The target is bacterial holo-[acyl-carrier-protein] synthase, the enzyme that attaches a phosphopantetheine arm to acyl carrier protein. Its binding site is formed mainly by helices and a loop, and mixes aromatic side chains with charged ones.

Target sequence: MILGLGTDIIEIERFAQTLERSGEAFLQHVFTAAEIAGAPTNSRQRCAYFAARWAAKEALAKALGTGIGRECGWRDIEISRNPAGKPLLTLSGTAAATAAGLGIGRLHLSLSHERHYACATVVAESSAEQ

Starting minibinder, 74 residues: MTNDERARRLLRDMSGDAKRRLRGHIEYFEAQGNITAADFQASVDAFLHISLGFSEEDIQIAARYLRKIWAASQ

Predicted complex (target, then binder):
């Protein structure tokens, strides 16, 4: 059973402008250490990488129905890739507890981007049968 | 009009959904502890620009104001 759906679209240039204006120090408050360590070094690829993950975290929070905040924090959500390159979502801390309380057992993530935009969609599925 | 007055007006005039999202984002950082005022400002700037679509001019005014209020509450 689908319990939630979220989508988000981020203009990659806005992320680039934010990095130029603010530097990269704020990234540690939004992204996990693993996400930062996995980011490309090429500046354009790096902006696309972070924009896609920002969109994914926003989409996940929409799928939970909470938004980002006390019930679902930025760093409680980690986007990784399996060996085949498929993007995966992992929840920890408060977001994991929130998802469990909602009866969510599986999270599905799709990422896409082109030159100007990054997009993410999250589907939350029930854990057990009813 | 002072920058603080302009910031209060910008934040007041946001949609209810935008206000809720911004409040949630700020609450996340309040719960983290150990965030510097500079990093708080950068994080709010990022959210206003990337997620809420504020112009660069409006971002600087709003983010500086929110940093000041946050710092005073620490």

The binder meets this site chiefly through its second and third helices. All structures and binding outcomes here are predicted, not measured. Each candidate makes one replacement in the reference, the best design so far, and is compared with it.

Q: Would the Ala46→Ile candidate be preferred over the starting design for engaging the target?

A: No, the reference is predicted to bind far better. Ala46, in the binder's third helix, rests against target Phe26 and Trp54. Isoleucine also reaches target Thr18, but binder Glu27 loses target Arg70, and binder Ile35 and Asp39 lose contacts with target His29. The extra bulk may shift the binder.

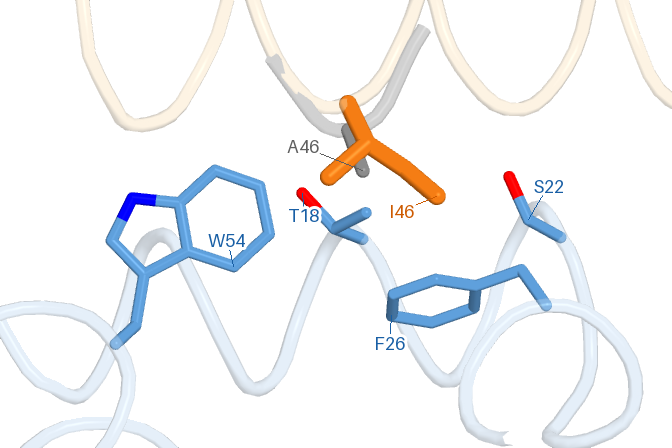
Ala46→Ile, with the old side chain in gray, the new in orange, and target Thr18, Ser22, Phe26 and Trp54 in blue. Dashes in these pictures mark polar contacts in a single prediction; a bond that most other predictions lack is treated as absent in the text.

Q: Ser43→Trp: keep or toss, binding-wise?

A: Toss; predicted binding worsens. This third-helix serine only grazes target Phe26 and His29, and tryptophan makes no firm contact either. Binder His25 gains target Ile68, but binder Ile35, Asp39 and Ala46 all lose contacts, suggesting that the large ring disturbs its neighbors.

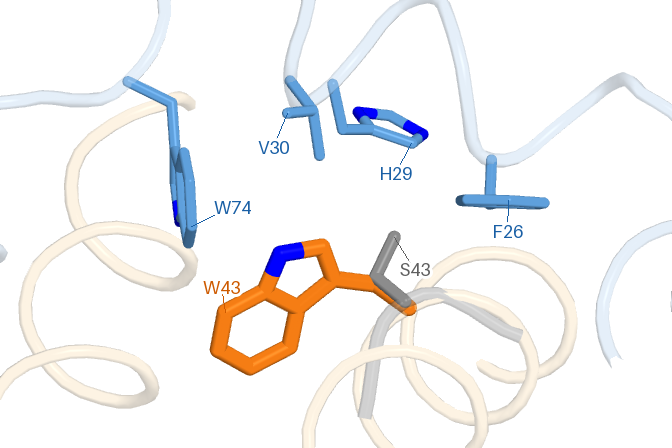
Ser43→Trp beside target Phe26, His29, Val30 and Trp74.

Q: What would you expect His49→Glu to do to the strength of binding, if anything?

A: It is predicted to weaken it greatly. In the third helix, binder His49 lies against target Arg14 and hydrogen-bonds to target Gln17. Glutamate trades that bond for one to target Thr18 and forms a salt bridge with target Arg21. Binder Asp45 loses its own bridge to that arginine, so the two acids may be competing.

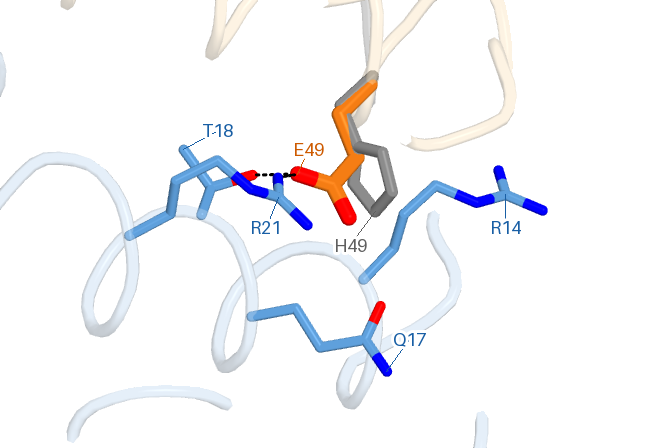
His49→Glu with target Arg14, Gln17, Thr18 and Arg21.

Q: Could you help me check whether the Tyr28→Asp version is a better binder than the reference?

A: Yes, it is predicted to be the better binder, and it becomes the reference. The second-helix tyrosine lies along target Gly69, Gly73 and Trp74, hydrogen-bonding to the backbone of target His29 and Arg75. Aspartate keeps that packing, adds target Ile68 and bonds to the backbone of target Trp74 instead. Binder Gln32 now engages target His29 and Arg75, while binder Asp39 releases that histidine. The shorter side chain may let this helix settle closer.

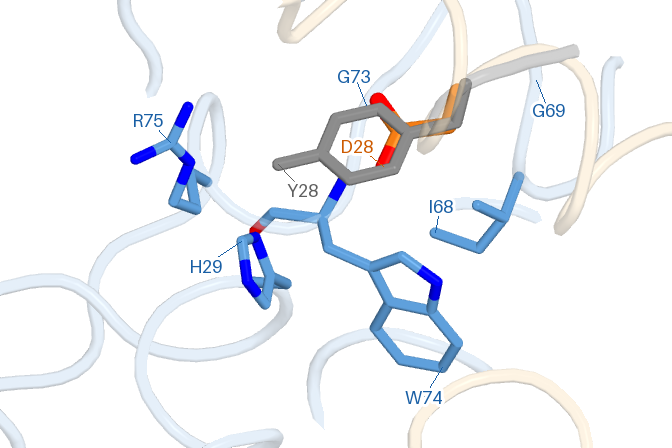
Tyr28→Asp among target His29, Ile68, Gly69, Gly73, Trp74 and Arg75.

Q: What is the expected binding outcome of Phe47→Lys?

A: Predicted binding is about unchanged, so the reference stays. This third-helix position exchanges packing against target Trp74 for a salt bridge with target Glu58. Elsewhere, backbone hydrogen bonds to target Arg14 appear, but binder Asp28 and His49 lose contacts, and binder Arg21 nears the likewise positive target Lys62. Gains and losses plausibly cancel.

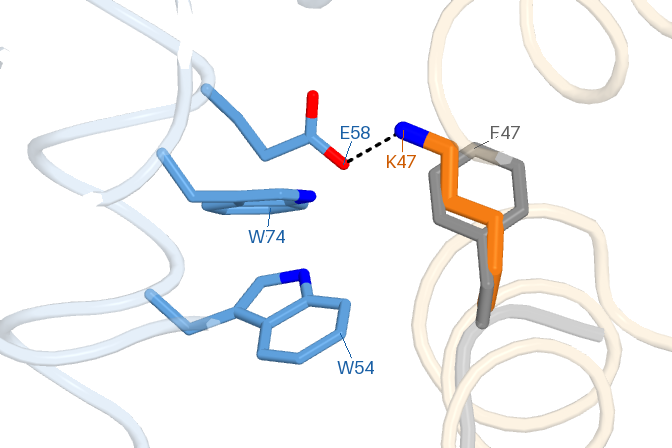
Phe47→Lys near target Trp54, Glu58 and Trp74.

Q: Would Asp45→Glu be preferred over the reference for engaging the target?

A: No; neither is predicted to bind better. Either acid bridges from the third helix to target Arg21. The longer glutamate adds a hydrogen bond to target Ser22, with no evident benefit.

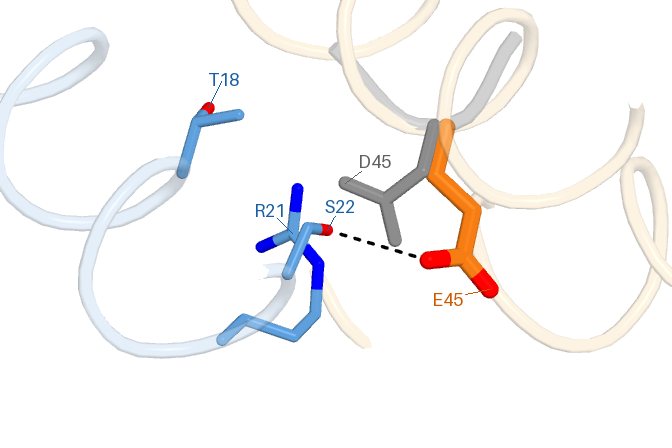
Asp45→Glu with target Thr18, Arg21 and Ser22.

Q: Asp45→Thr: keep or toss?

A: Either, as predicted binding is essentially unaffected; the reference retains aspartate. Neutral threonine gives up the salt bridge to target Arg21, while binder Glu56 gains packing against that arginine. The bridge seems dispensable, perhaps because Glu56 compensates.

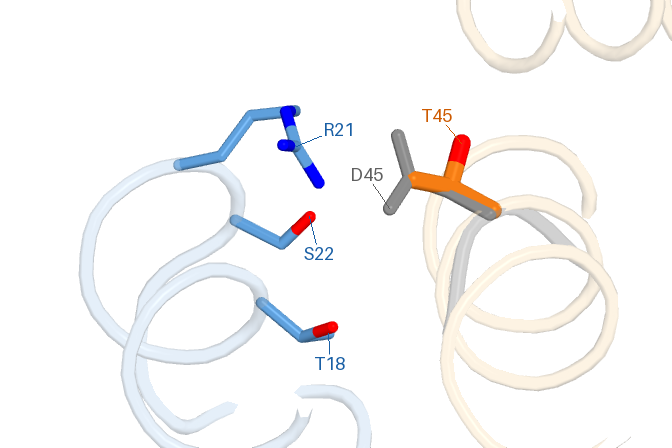
Asp45→Thr beside target Thr18, Arg21 and Ser22.

Q: What, if anything, would you expect Gln32→Leu to do to binding strength?

A: Probably nothing, by the prediction, and glutamine stays. Leucine preserves the second helix's packing against target His29 and Arg75 but cannot make glutamine's hydrogen bonds to the histidine. A new salt bridge from binder Asp28 to target Arg75, and packing of binder Ser43 against the histidine, may offset the loss.

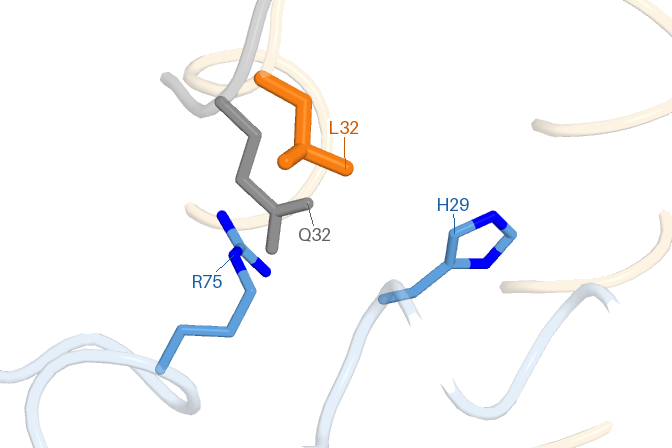
Gln32→Leu with target His29 and Arg75.

Q: Could you check whether the Arg21→Phe version of the binder improves on the reference?

A: It does not; it is predicted to be a poorer binder. The binder's own Arg21, in its second helix, forms a salt bridge with target Glu58. Phenylalanine cannot pair with that charge and finds no lasting partner, while binder Asp28 loses its packing against target Trp74.

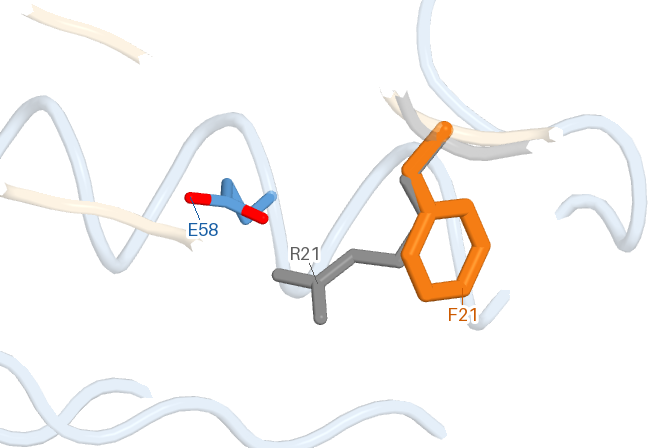
Binder Arg21→Phe with target Glu58.

Q: What binding outcome is expected from Ala46→Leu?

A: Greatly diminished binding is predicted. In this reference, the alanine rests on target Phe26. Leucine also touches target Phe15, Thr18 and Trp54, but among other shifts, binder Ile50 loses target Thr18 and binder His49 loses a hydrogen bond to target Arg21. As with isoleucine, added contact may really be crowding.

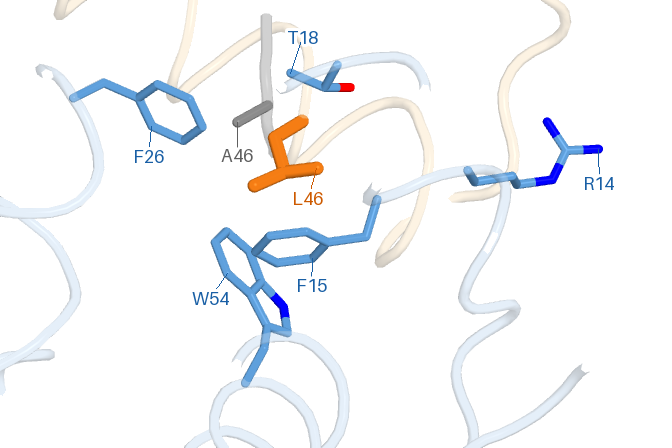
Ala46→Leu among target Arg14, Phe15, Thr18, Phe26 and Trp54.

Q: Would the Ile35→Gly candidate be preferred over the reference?

A: Yes, it is predicted to bind better, and the new reference carries both Asp28 and Gly35. In the loop between the binder's second and third helices, isoleucine only brushes target His29, and glycine makes no lasting contact. Binder Asp28 also loses target Gly69 and its bond to the backbone of target Trp74. These contacts do not explain the gain; glycine may simply ease the turn.

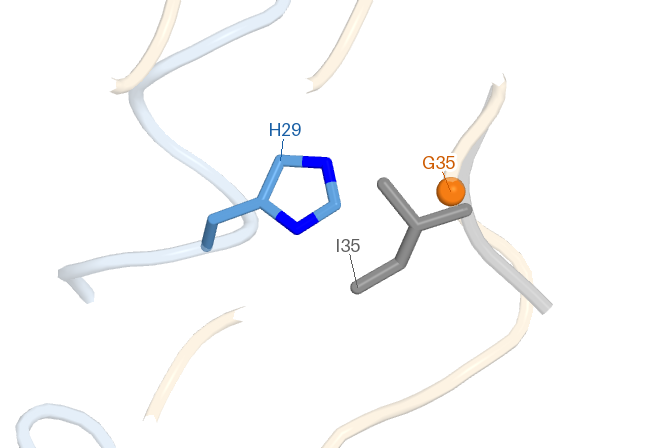
Ile35→Gly near target His29.

Q: Ile50→Gln: keep or toss, as far as binding goes?

A: Toss; predicted binding is far worse. Ile50, in the binder's third helix, nestles among target Ile10, Phe15, Thr18 and Trp54. The glutamine candidate cannot be placed reliably on the target, so its contacts are unknown. A polar amide presumably suits this largely hydrophobic pocket poorly.

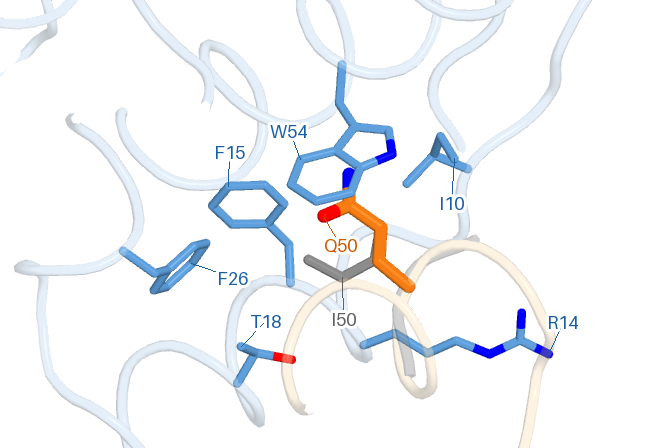
Ile50→Gln laid onto the reference's pose, with target Ile10, Phe15, Thr18 and Trp54.

Q: How would you expect Asp39→Thr to affect binding strength, if at all?

A: Hardly at all, according to the prediction, so aspartate remains. This third-helix residue now only skims target His29, and threonine is similarly peripheral to target Ala25 and His29. Binder Ala46 regains target Trp54 without apparent benefit.

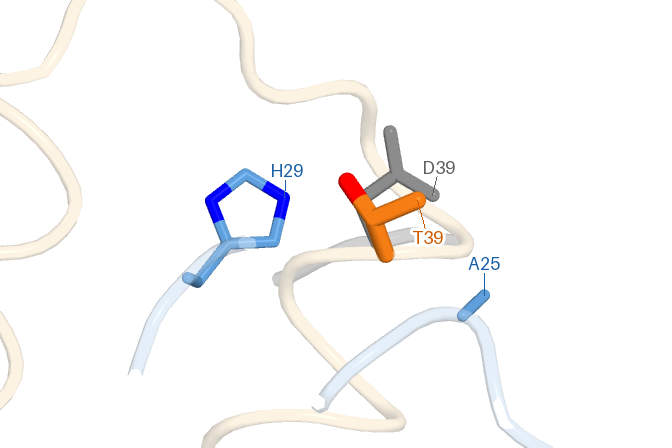
Asp39→Thr beside target Ala25 and His29.

Q: Could you tell me whether the Ala46→Val version binds better than the reference?

A: No, it is modelled as a poorer binder. Valine adds target Thr18 and Trp54 to alanine's contact with target Phe26, and binder Asp28 recovers its bond to the backbone of target Trp74. Even this modest enlargement seems too much, though the penalty is milder than those for isoleucine and leucine against their references.

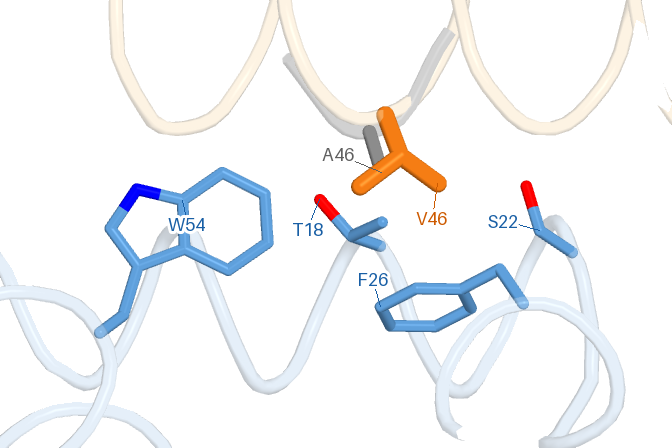
Ala46→Val with target Thr18, Ser22, Phe26 and Trp54.

Q: What is the expected outcome of Phe29→Leu for binding?

A: Predicted binding is sharply diminished. Both side chains reach from the second helix to lie against target His29, so the contacts alone do not explain the drop. A flat aromatic ring may fit the histidine, or support the binder's fold, better than branched leucine.

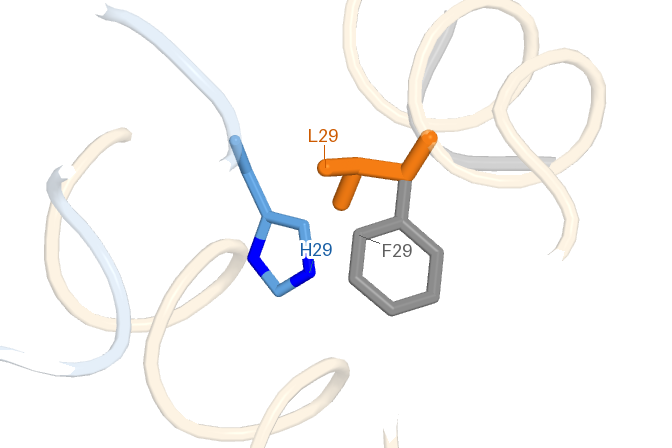
Phe29→Leu beside target His29.

Q: Would Asp39→Ala be preferred over the reference for engaging the target?

A: No; the two are predicted to be on par. Both residues make only glancing contact with target His29. Together with the threonine candidate, this suggests that the charge here contributes little.

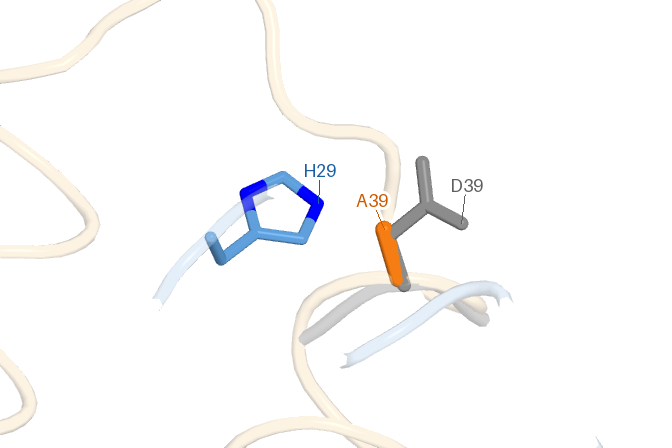
Asp39→Ala near target His29.

The best design overall is Tyr28→Asp/Ile35→Gly, which is predicted to bind better than the start and has a confidently modelled interface.

Final sequence: MTNDERARRLLRDMSGDAKRRLRGHIEDFEAQGNGTAADFQASVDAFLHISLGFSEEDIQIAARYLRKIWAASQ

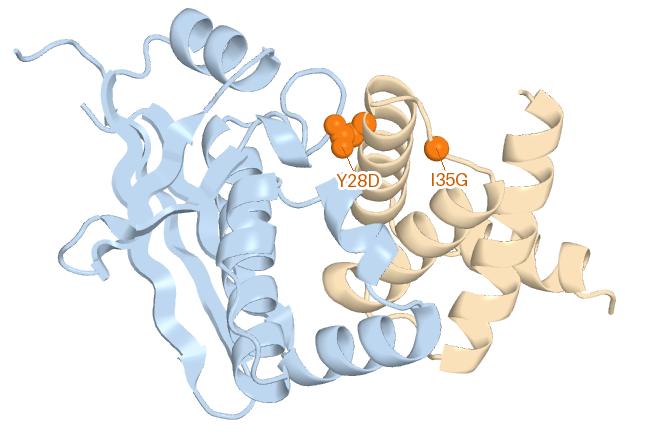
The final complex, with the target in pale blue, the binder in pale orange and Tyr28→Asp/Ile35→Gly as orange spheres.

For this target, the predictions favor a hydrophobic binder Ile50 in the pocket around target Phe15 and Trp54, with a small Ala46 nearby. They prefer the binder's aromatic Phe29 against target His29, its positive Arg21 opposite target Glu58, and its His49 beside target Arg14 and Gln17. Aspartate is favored over tyrosine at binder position 28, and glycine over isoleucine at 35. Binder positions 32, 39, 45 and 47 tolerate the replacements tried, while its His25, Glu27, Ser51 and Glu56 make contacts whose importance is untested.

In the binder, the predictions argue against added bulk at 46, tryptophan at 43, an acid at 49, a polar side chain at 50, and removing the ring at 29 or the charge at 21. Fit appears to matter more here than additional contact.